# An antibody Fv against an ArsR family regulator

The target was a bacterial transcriptional regulator of the ArsR family. The site combined a helical face rich in basic side chains with hydrophobic strand residues and a neighbouring loop.

Target sequence: MVNDVWAALADPTRRRVVELLGSGPSRPSELADRIGTSRPALSRHLKVLRGTGIVTVDLDDTDARGLTYRLAPDGLTALRAWLDQVQAHWTDQLAEFKRHAERS

Starting Fv: VH: EVQLVQSGAEVKKPGASVKVSCKASGYTFTESAIHWVRQAPGQGLEWIGYILHEFRKRTYARKFQGRVTMTADTSTSTVYMELSSLRSEDTAVYYCARDDFFDGGYFDYWGQGTLVTVSS VL: DVQVTQSPSSLSASVGDRVTITCRSSQSNDDGDGNYPVSWYLHKPGKAPQLLIYEASTRASGVPDRFSGSGSGTDFTLTISSLQPEDFATYYCQQFIGSLFTFGQGTKVEIK

Predicted starting complex, target first:
């Protein structure tokens, strides 16, 4: 649901994680270093992002410790749909306002 | 709160098998590994292996390869460890332990232990 | 095969003493992410082990601050700054190396 996505992204650190993963997949150490946070703190944020479906993790079978995080293909779809819906209403209201103003 | 509750003590004869259960509650079962660790009388802790069920991954210590099988039932949030071809040196207290696998390999919650006694 | 060796195997100490236990592995404990997946556990007879320290130096929730961990590479240390009567136990380090979890042999701490 979009409410879960909003709650997950209310935290500025989680937004930064999502922004960094927008540039491509990353290992947890790379994310922790770039954000400037401890590994335990990052792990808690990644758990929230995994649980809401915003990110996914790949387990590297050739390196059993190898984790790579990425944005889930549909992880932000609900948020995008909500924004598109709000924007469509605004566009309709602007069109009605324009038509009204042109009659006068 | 996180809890791991194990099945009760067992007495077995050499050559038999034992299956110990570990019921988890208070966390998302599918995102953590369950490890099994034992302690024989007068000995230290010995890691047996783990199951990470969501990723279909099971890893066993070499000493136990071929004798141990770990399974999970997600509907009951329960992990099972079966040890076959039991010997007297398998007498030990067996613990299950939770590992938030994605947070780097430490056991934050432990079951109460299950004594398995192998005797003639 | 990775070996994890604790030192000493046992020690006797008085309440208030500073206690230091070392843990060494035969291979580096770098997990490829810049972490040291090394943890320390306290184990008393008849009870489940209790986590004290994880990621070499992070104290677990509810663990008194007299317990501290340090180290890097292959060498790690647990320190108890002022030993208390409840600290009489066996202590284990545990390392994750090469997809395997390996416990040290344990250090028994006896109170005089």
């Amino acid at each position: 649901m979009v409410n879960d996505v909003w709650a997950a992204l209310a935290d500025p650190t989680r937004r930064r994680v999502v922004e960094l993963l927008g540039s491509g997949p990353s290992r947890p150490s790379e994310l922790a270093d770039r954000i400037g946070t401890s590994r335990p703190a990052l792990s808690r944020h990644l758990k929230v992002l995994r649980g809401t479906g915003i990110v996914t993790v790949d387990l590297d079978d050739t390196d059993a410790r190898g984790l790579t995080y990425r944005l889930a293909p549909d992880g932000l779809t609900a948020l995008r749909a909500w924004l598109d819906q709000v924007q469509a209403h605004w566009t309709d209201q602007l069109a009605e306002f324009k038509r009204h103003a042109e009659r006068s | 709160e996180v809890q791991l509750v194990q099945s009760g003590a067992e007495v077995k004869k050499p050559g038999a098998s034992v299956k110990v259960s570990c019921k988890a509650s208070g966390y998302t079962f599918t995102e953590s590994a369950i490890h099994w660790v034992r302690q024989a009388p007068g000995q230290g802790l010995e890691w047996i292996g783990y199951i990470l069920h969501e990723f279909r991954k099971r890893t066993y210590a070499r000493k136990f390869q071929g004798r141990v099988t770990m399974t999970a039932d997600t509907s009951t949030s329960t992990v099972y460890m079966e040890l076959s071809s039991l010997r007297s040196e398998d007498t030990a207290v067996y613990y299950c332990a939770r590992d938030d696998f994605f947070d780097g390999g430490y056991f934050d919650y432990w079951g109460q232990g299950t004594l398995v006694t192998v005797s003639s | 095969d990775v070996q994890v060796t604790q030192s000493p195997s046992s020690l006797s100490a008085s309440v208030g003493d500073r206690v230091t236990i070392t843990c060494r592995s035969s291979q580096s404990n770098d997990d490829g992410d810049g972490n040291y997946p090394v943890s320390w556990y306290l184990h008393k007879p008849g009870k489940a082990p209790q986590l004290l320290i994880y990621e070499a130096s992070t104290r677990a929730s509810g663990v008194p601050d007299r317990f501290s961990g340090s180290g890097s590479g292959t060498d790690f240390t647990l320190t108890i700054s002022s030993l208390q009567p409840e600290d009489f136990a066996t202590y284990y380090c545990q390392q994750f190396i090469g997809s395997l979890f390996t416990f040290g042999q344990g250090t028994k701490v006896e109170i005089k």

All structures and binding outcomes here were predicted rather than measured. The prefixes H: and L: mark the antibody's heavy and light chains, each numbered sequentially, and unprefixed residues belong to the target.

## CDR-H3 and its neighbours

The starting Fv could not be placed reliably, so the residues replaced in the first mutant, H:F102I with H:D103A, had no assignable contacts. Predicted affinity was higher, and this became the working design. H:I102 nestled among P28, S43, K47 and L67, while H:A103 lay against R39 and P40. Smaller aliphatic side chains probably helped the loop settle, though neither substitution was tested alone.

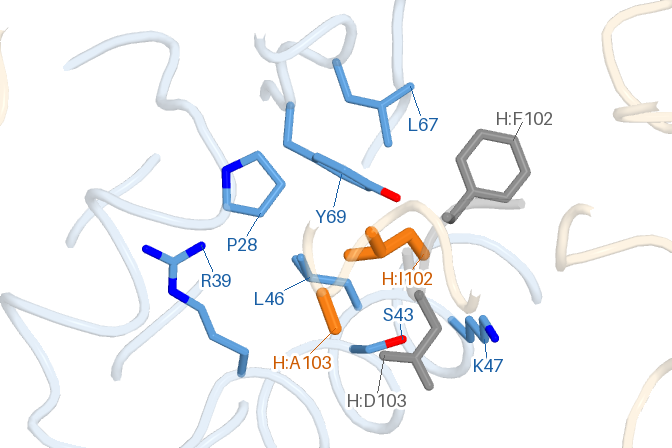
H:F102I and H:D103A near P28, R39, S43, K47 and L67, with old side chains gray, new ones orange and target residues blue. These views use one predicted model apiece and draw its polar contacts as dashes; some don't hold up in repeat predictions, and the text doesn't count them.

H:D100N altered an aspartate that hydrogen-bonded to S43 and formed a salt bridge with K47, while H:I102F put the ring back at the position touching P28, S43, K47 and L67. The calculation strongly disfavored the pair, and no dependable pose remained. Lost charge pairing, added bulk or both could have been responsible.

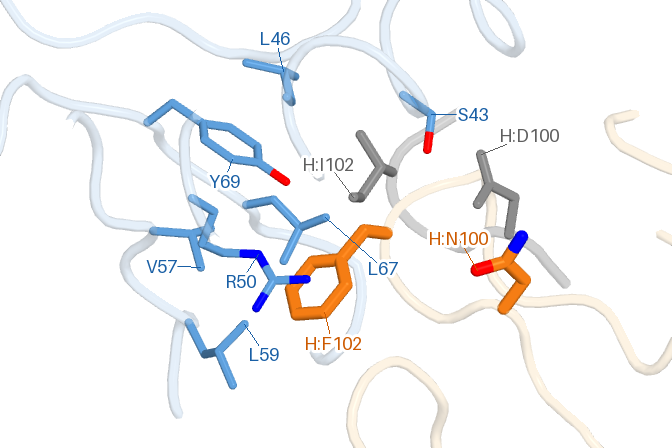
H:I102F and H:D100N with S43, L46, R50, V57 and L67.

H:D100N was next combined with H:E31D, which shortened a CDR-H1 glutamate resting on K47. Computed binding fell steeply, and the Fv had no clear placement. The shared substitution cast suspicion on neutralizing H:D100, without isolating it.

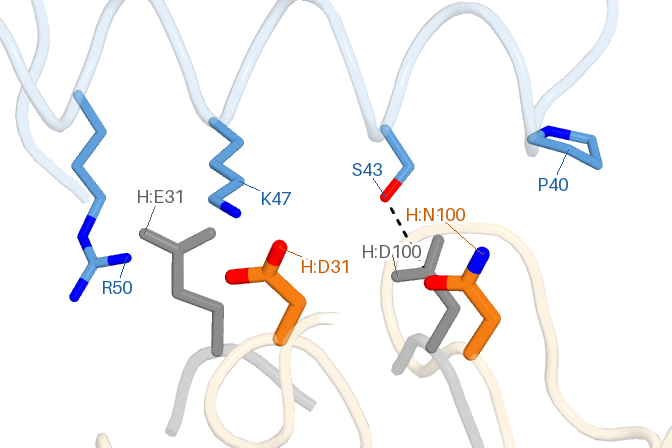
H:E31D and H:D100N with P40, S43, K47 and R50.

H:A103S added a hydroxyl beside R39 and P40, and L:D30Q changed a CDR-L1 residue with no lasting target contact. The pair was predicted to be tolerated, with no real gain, and was not kept. Serine touched R39 but no longer P40, and L:F101 reached R65. A small polar residue apparently fitted at H:103 too.

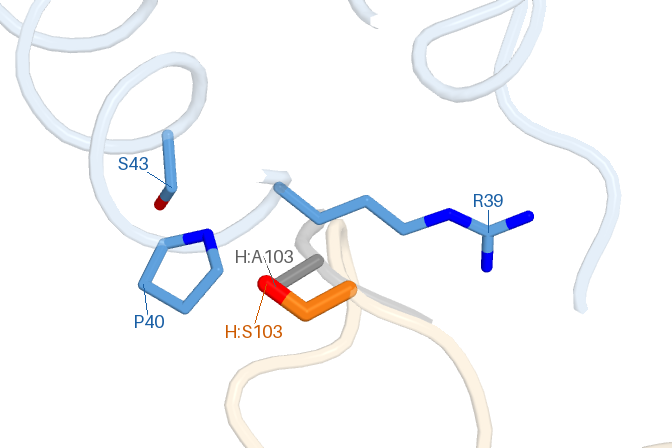
H:A103S beside R39, P40 and S43.

H:A103D replaced the same alanine, accompanied by L:G98N at a CDR-L3 position that did not engage the target. Predicted affinity was lower. The pose shifted, with H:D103 touching K47 and pairing with R50, and H:I102 reaching R50 and V57. Meanwhile H:E54 lost its salt bridge to R50, H:D100 its hydrogen bond to S43, and H:E31 its contact with K47. The new acid may have drawn the loop toward R50 at the expense of existing interactions.

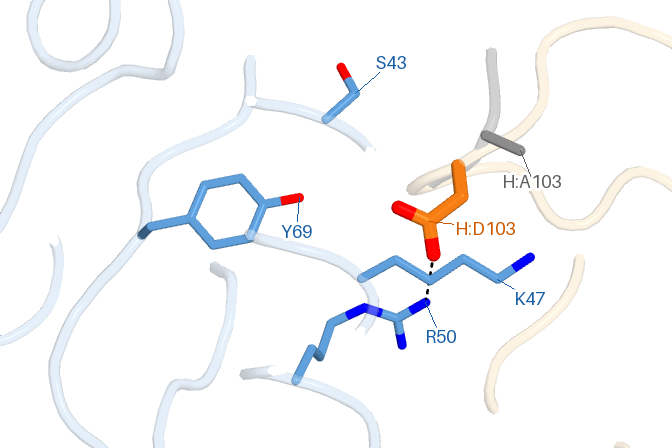
H:A103D with S43, K47 and R50, the earlier binder superimposed on the new pose.

H:F101N removed a ring lying on L59 and L67, and L:N35H changed a residue that grazed S29 and R39. Together they were predicted to destabilize the complex severely. No convincing pose survived, most likely because asparagine could not cover the two leucines as phenylalanine had.

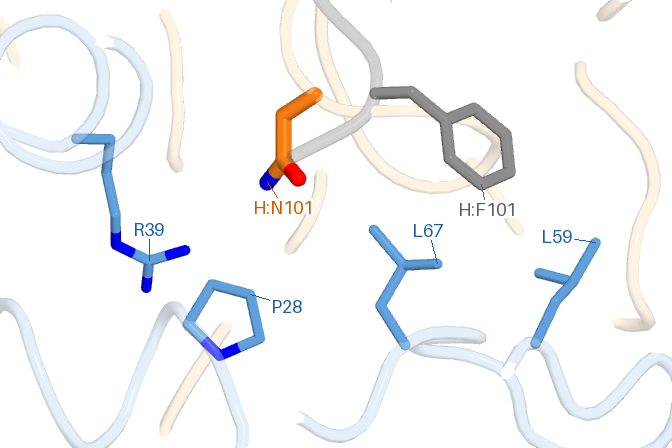
H:F101N with P28, R39, L59 and L67, the mutant superimposed on the earlier pose.

## The light-chain rim

L:N35I revisited that glancing contact with S29 and R39, while L:F96A removed a ring touching A64. Computed binding was essentially unchanged, and the working design stood. Isoleucine only brushed the same residues, and alanine made no persistent contact, suggesting that neither position contributed much at this stage.

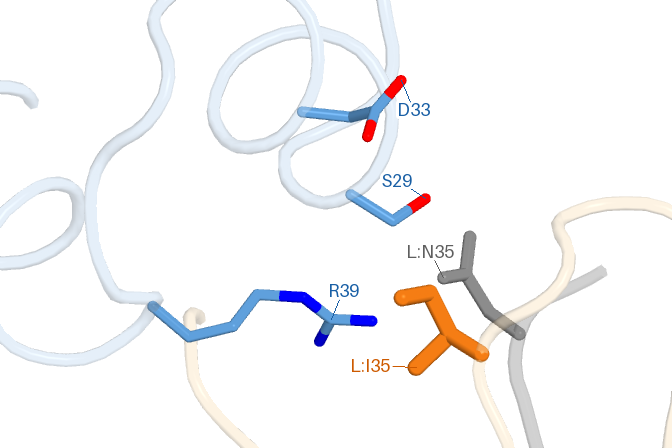
L:N35I near S29, D33 and R39.

## Around R50

H:E54Y replaced a CDR-H2 glutamate salt-bridged to R50, and L:Y36D replaced a tyrosine with no consistent target contact. The calculation favored this mutant, and both substitutions were carried forward. H:Y54 lay against R50 and V57, while L:D36 found no partner. Elsewhere, H:E31 settled against R50, H:D100 gained a backbone hydrogen bond with K47, and H:I102 reached L46, although H:A103 and L:E55 lost packing against R39. The ring plausibly helped by spanning the arginine and the nearby valine, but a light-chain contribution could not be excluded.

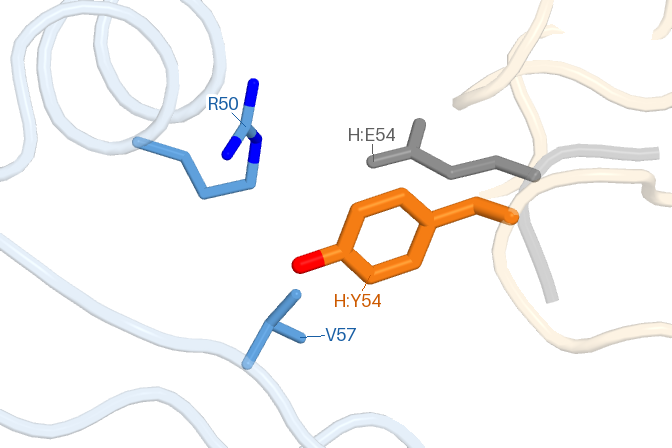
H:E54Y beside R50 and V57.

H:E31R reversed a charge now paired with R50, and H:D100I removed the carboxylate that held S43 and K47. The combination was predicted to be highly damaging, leaving no reliable pose. Losing both acids while bringing an arginine to a basic helix probably turned attraction into repulsion.

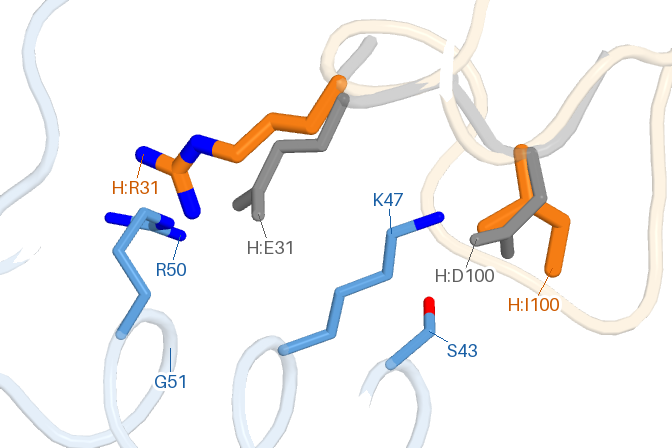
H:E31R and H:D100I with S43, K47 and R50, the mutant superimposed on the earlier pose.

## The hydrophobic patch

H:F55M exchanged a ring covering V57, D58, L59 and L67 for a flexible chain, and L:F96Y added a hydroxyl to a ring now resting on R65. Computed binding went down. Methionine lost L67 but kept the others, and tyrosine added a hydrogen bond to the R65 backbone. New packing also appeared between H:K57 and L59, H:I102 and L67, and H:A103 and R39. These gains may not have compensated for the broad aromatic face of H:F55.

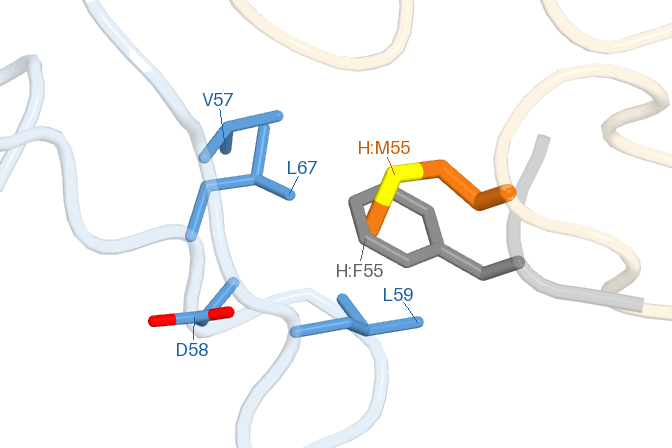
H:F55M with V57, D58, L59 and L67.

H:I102F enlarged the residue seated among P28, S43, L46 and K47, this time with L:F96S removing the ring on R65. The mutant was disfavored by the calculation. H:F102 lay instead on R50, V57 and L67, and L:S96 made no stable contact. H:K57 gained L59, but H:E31 and H:Y54 lost packing on R50, and H:S32 lost its hydrogen bond to K47. Phenylalanine seemed too large for the isoleucine's niche and may have disturbed its neighbours.

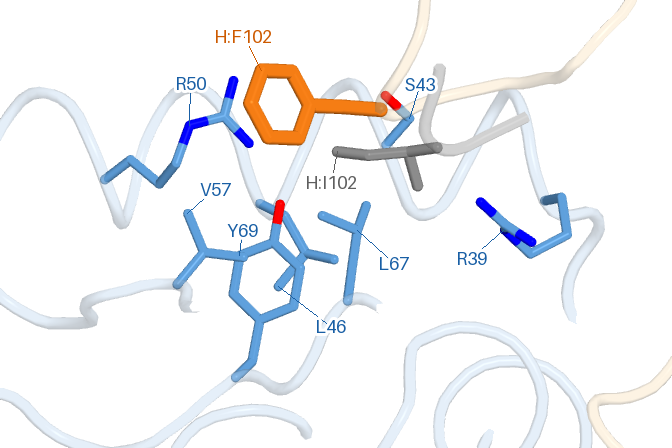
H:I102F among S43, L46, R50, V57 and L67.

H:F55L shrank the side chain over V57, D58, L59 and L67. Its partner, H:F101D, replaced a residue that touched L59, R65 and L67 and made a backbone hydrogen bond with R65. Predicted affinity was far lower, and the Fv could no longer be positioned with confidence. Removing both rings and setting a charge against leucines was probably too costly.

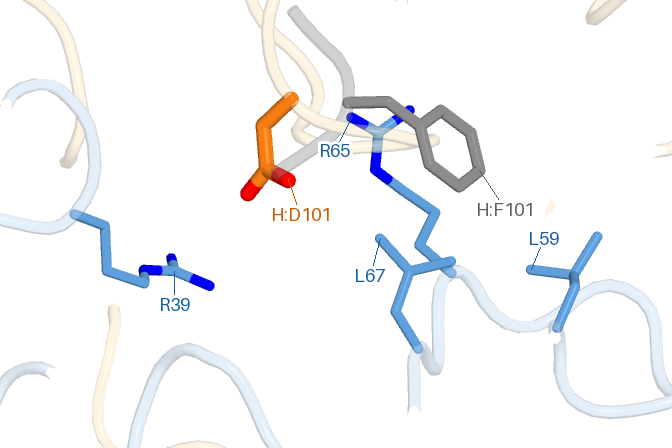
H:F101D with L59, R65 and L67, the mutant superimposed on the earlier pose.

## CDR-L1 and the contacts around R65

L:N29V and L:V38L changed two CDR-L1 residues, neither in sustained contact with the target. They were predicted to stabilize the complex and entered the working design. The new residues did not engage the target either, so the contacts did not explain the gain.

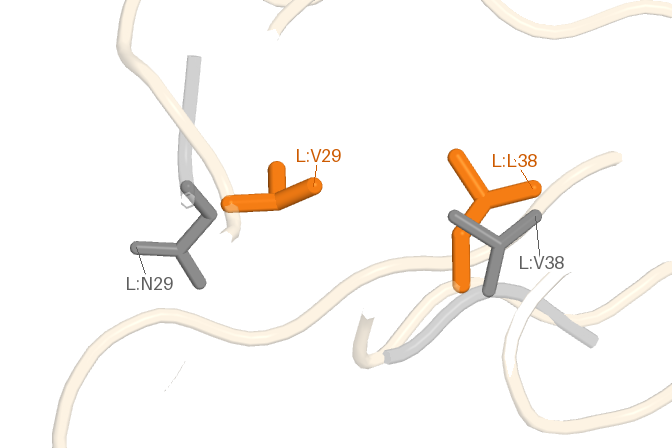
L:N29V and L:V38L, with no target residue close enough to be drawn.

H:F101H put a more polar ring at the position touching L59, R65 and L67, while L:F96V shortened another neighbour of R65. Computed binding dropped sharply. Histidine retained only L67, and valine made no lasting contact. The H:D99 salt bridge to R65 disappeared, as did H:Y54 packing on V57 and the backbone hydrogen bond between H:D100 and K47. Contacts gained by H:Y50 with A64, H:K57 with the D61 backbone and H:I102 with L67 did not compensate. The two phenylalanines may have held R65 in place for its polar partners.

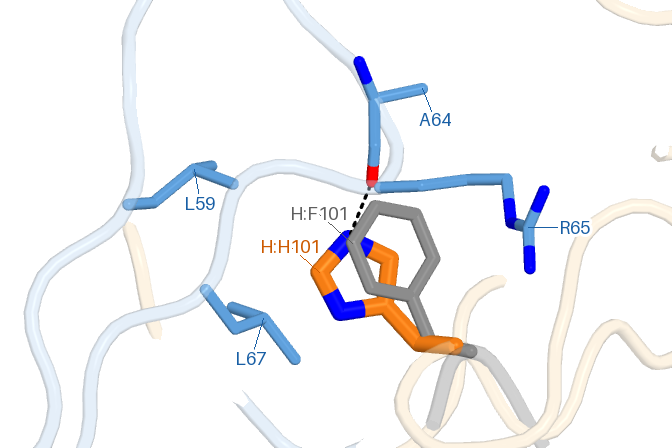
H:F101H with L59, A64, R65 and L67.

H:Y50K replaced a tyrosine that skimmed A64, and H:G104E added a side chain to a glycine with a backbone hydrogen bond to R65. The calculation heavily disfavored them and gave no trustworthy pose. Glutamate may have crowded or distorted the loop, although the lysine could also have disrupted local packing.

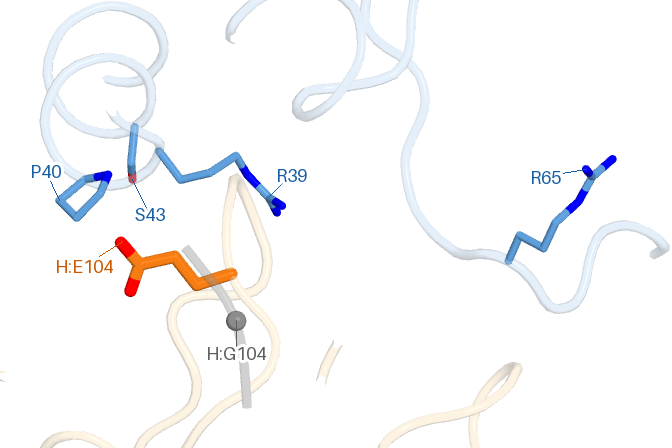
H:G104E with R39, P40, S43 and R65.

## The interface as a whole

The best design carried H:E54Y, H:F102I, H:D103A, L:N29V, L:Y36D and L:V38L. Its computed binding was far better than that of the starting Fv, and its interface was predicted with moderate confidence.

Final Fv: VH: EVQLVQSGAEVKKPGASVKVSCKASGYTFTESAIHWVRQAPGQGLEWIGYILHYFRKRTYARKFQGRVTMTADTSTSTVYMELSSLRSEDTAVYYCARDDFIAGGYFDYWGQGTLVTVSS VL: DVQVTQSPSSLSASVGDRVTITCRSSQSVDDGDGNDPLSWYLHKPGKAPQLLIYEASTRASGVPDRFSGSGSGTDFTLTISSLQPEDFATYYCQQFIGSLFTFGQGTKVEIK

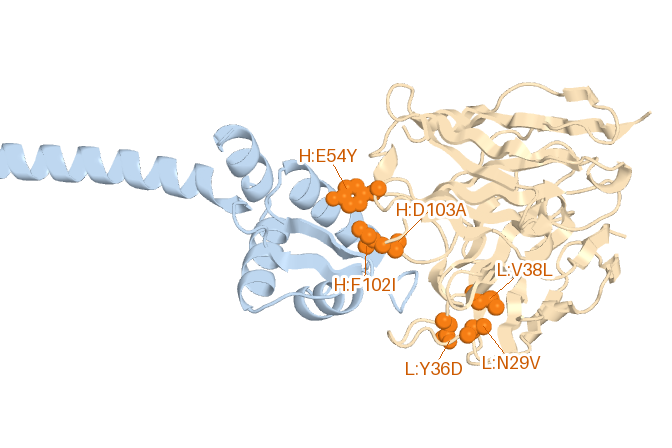
The whole final complex, with the target pale blue, the binder pale orange and side chains that differ from the start as orange spheres.

The predictions favored an interface led by the heavy chain, with acids facing the target's basic residues: H:D100 at K47, H:E31 at R50 and H:D99 at R65, joined by L:E55 at R39. They favored aromatic rings over the strands, with H:Y54 spanning R50 and V57 and both H:F55 and H:F101 covering L59 and L67. At the CDR-H3 tip, the preferred pattern was a branched aliphatic residue at H:102, a small neutral one at H:103 and glycine at H:104.

The calculation disfavored mutants that neutralized H:D100, made H:F101 polar, removed the H:F55 ring, put phenylalanine at H:102 or placed an acid at H:103 or H:104. Because substitutions always came in pairs, these individual preferences remained inferences, best supported at H:D100 and H:F101, where every mutant tried had far lower predicted affinity.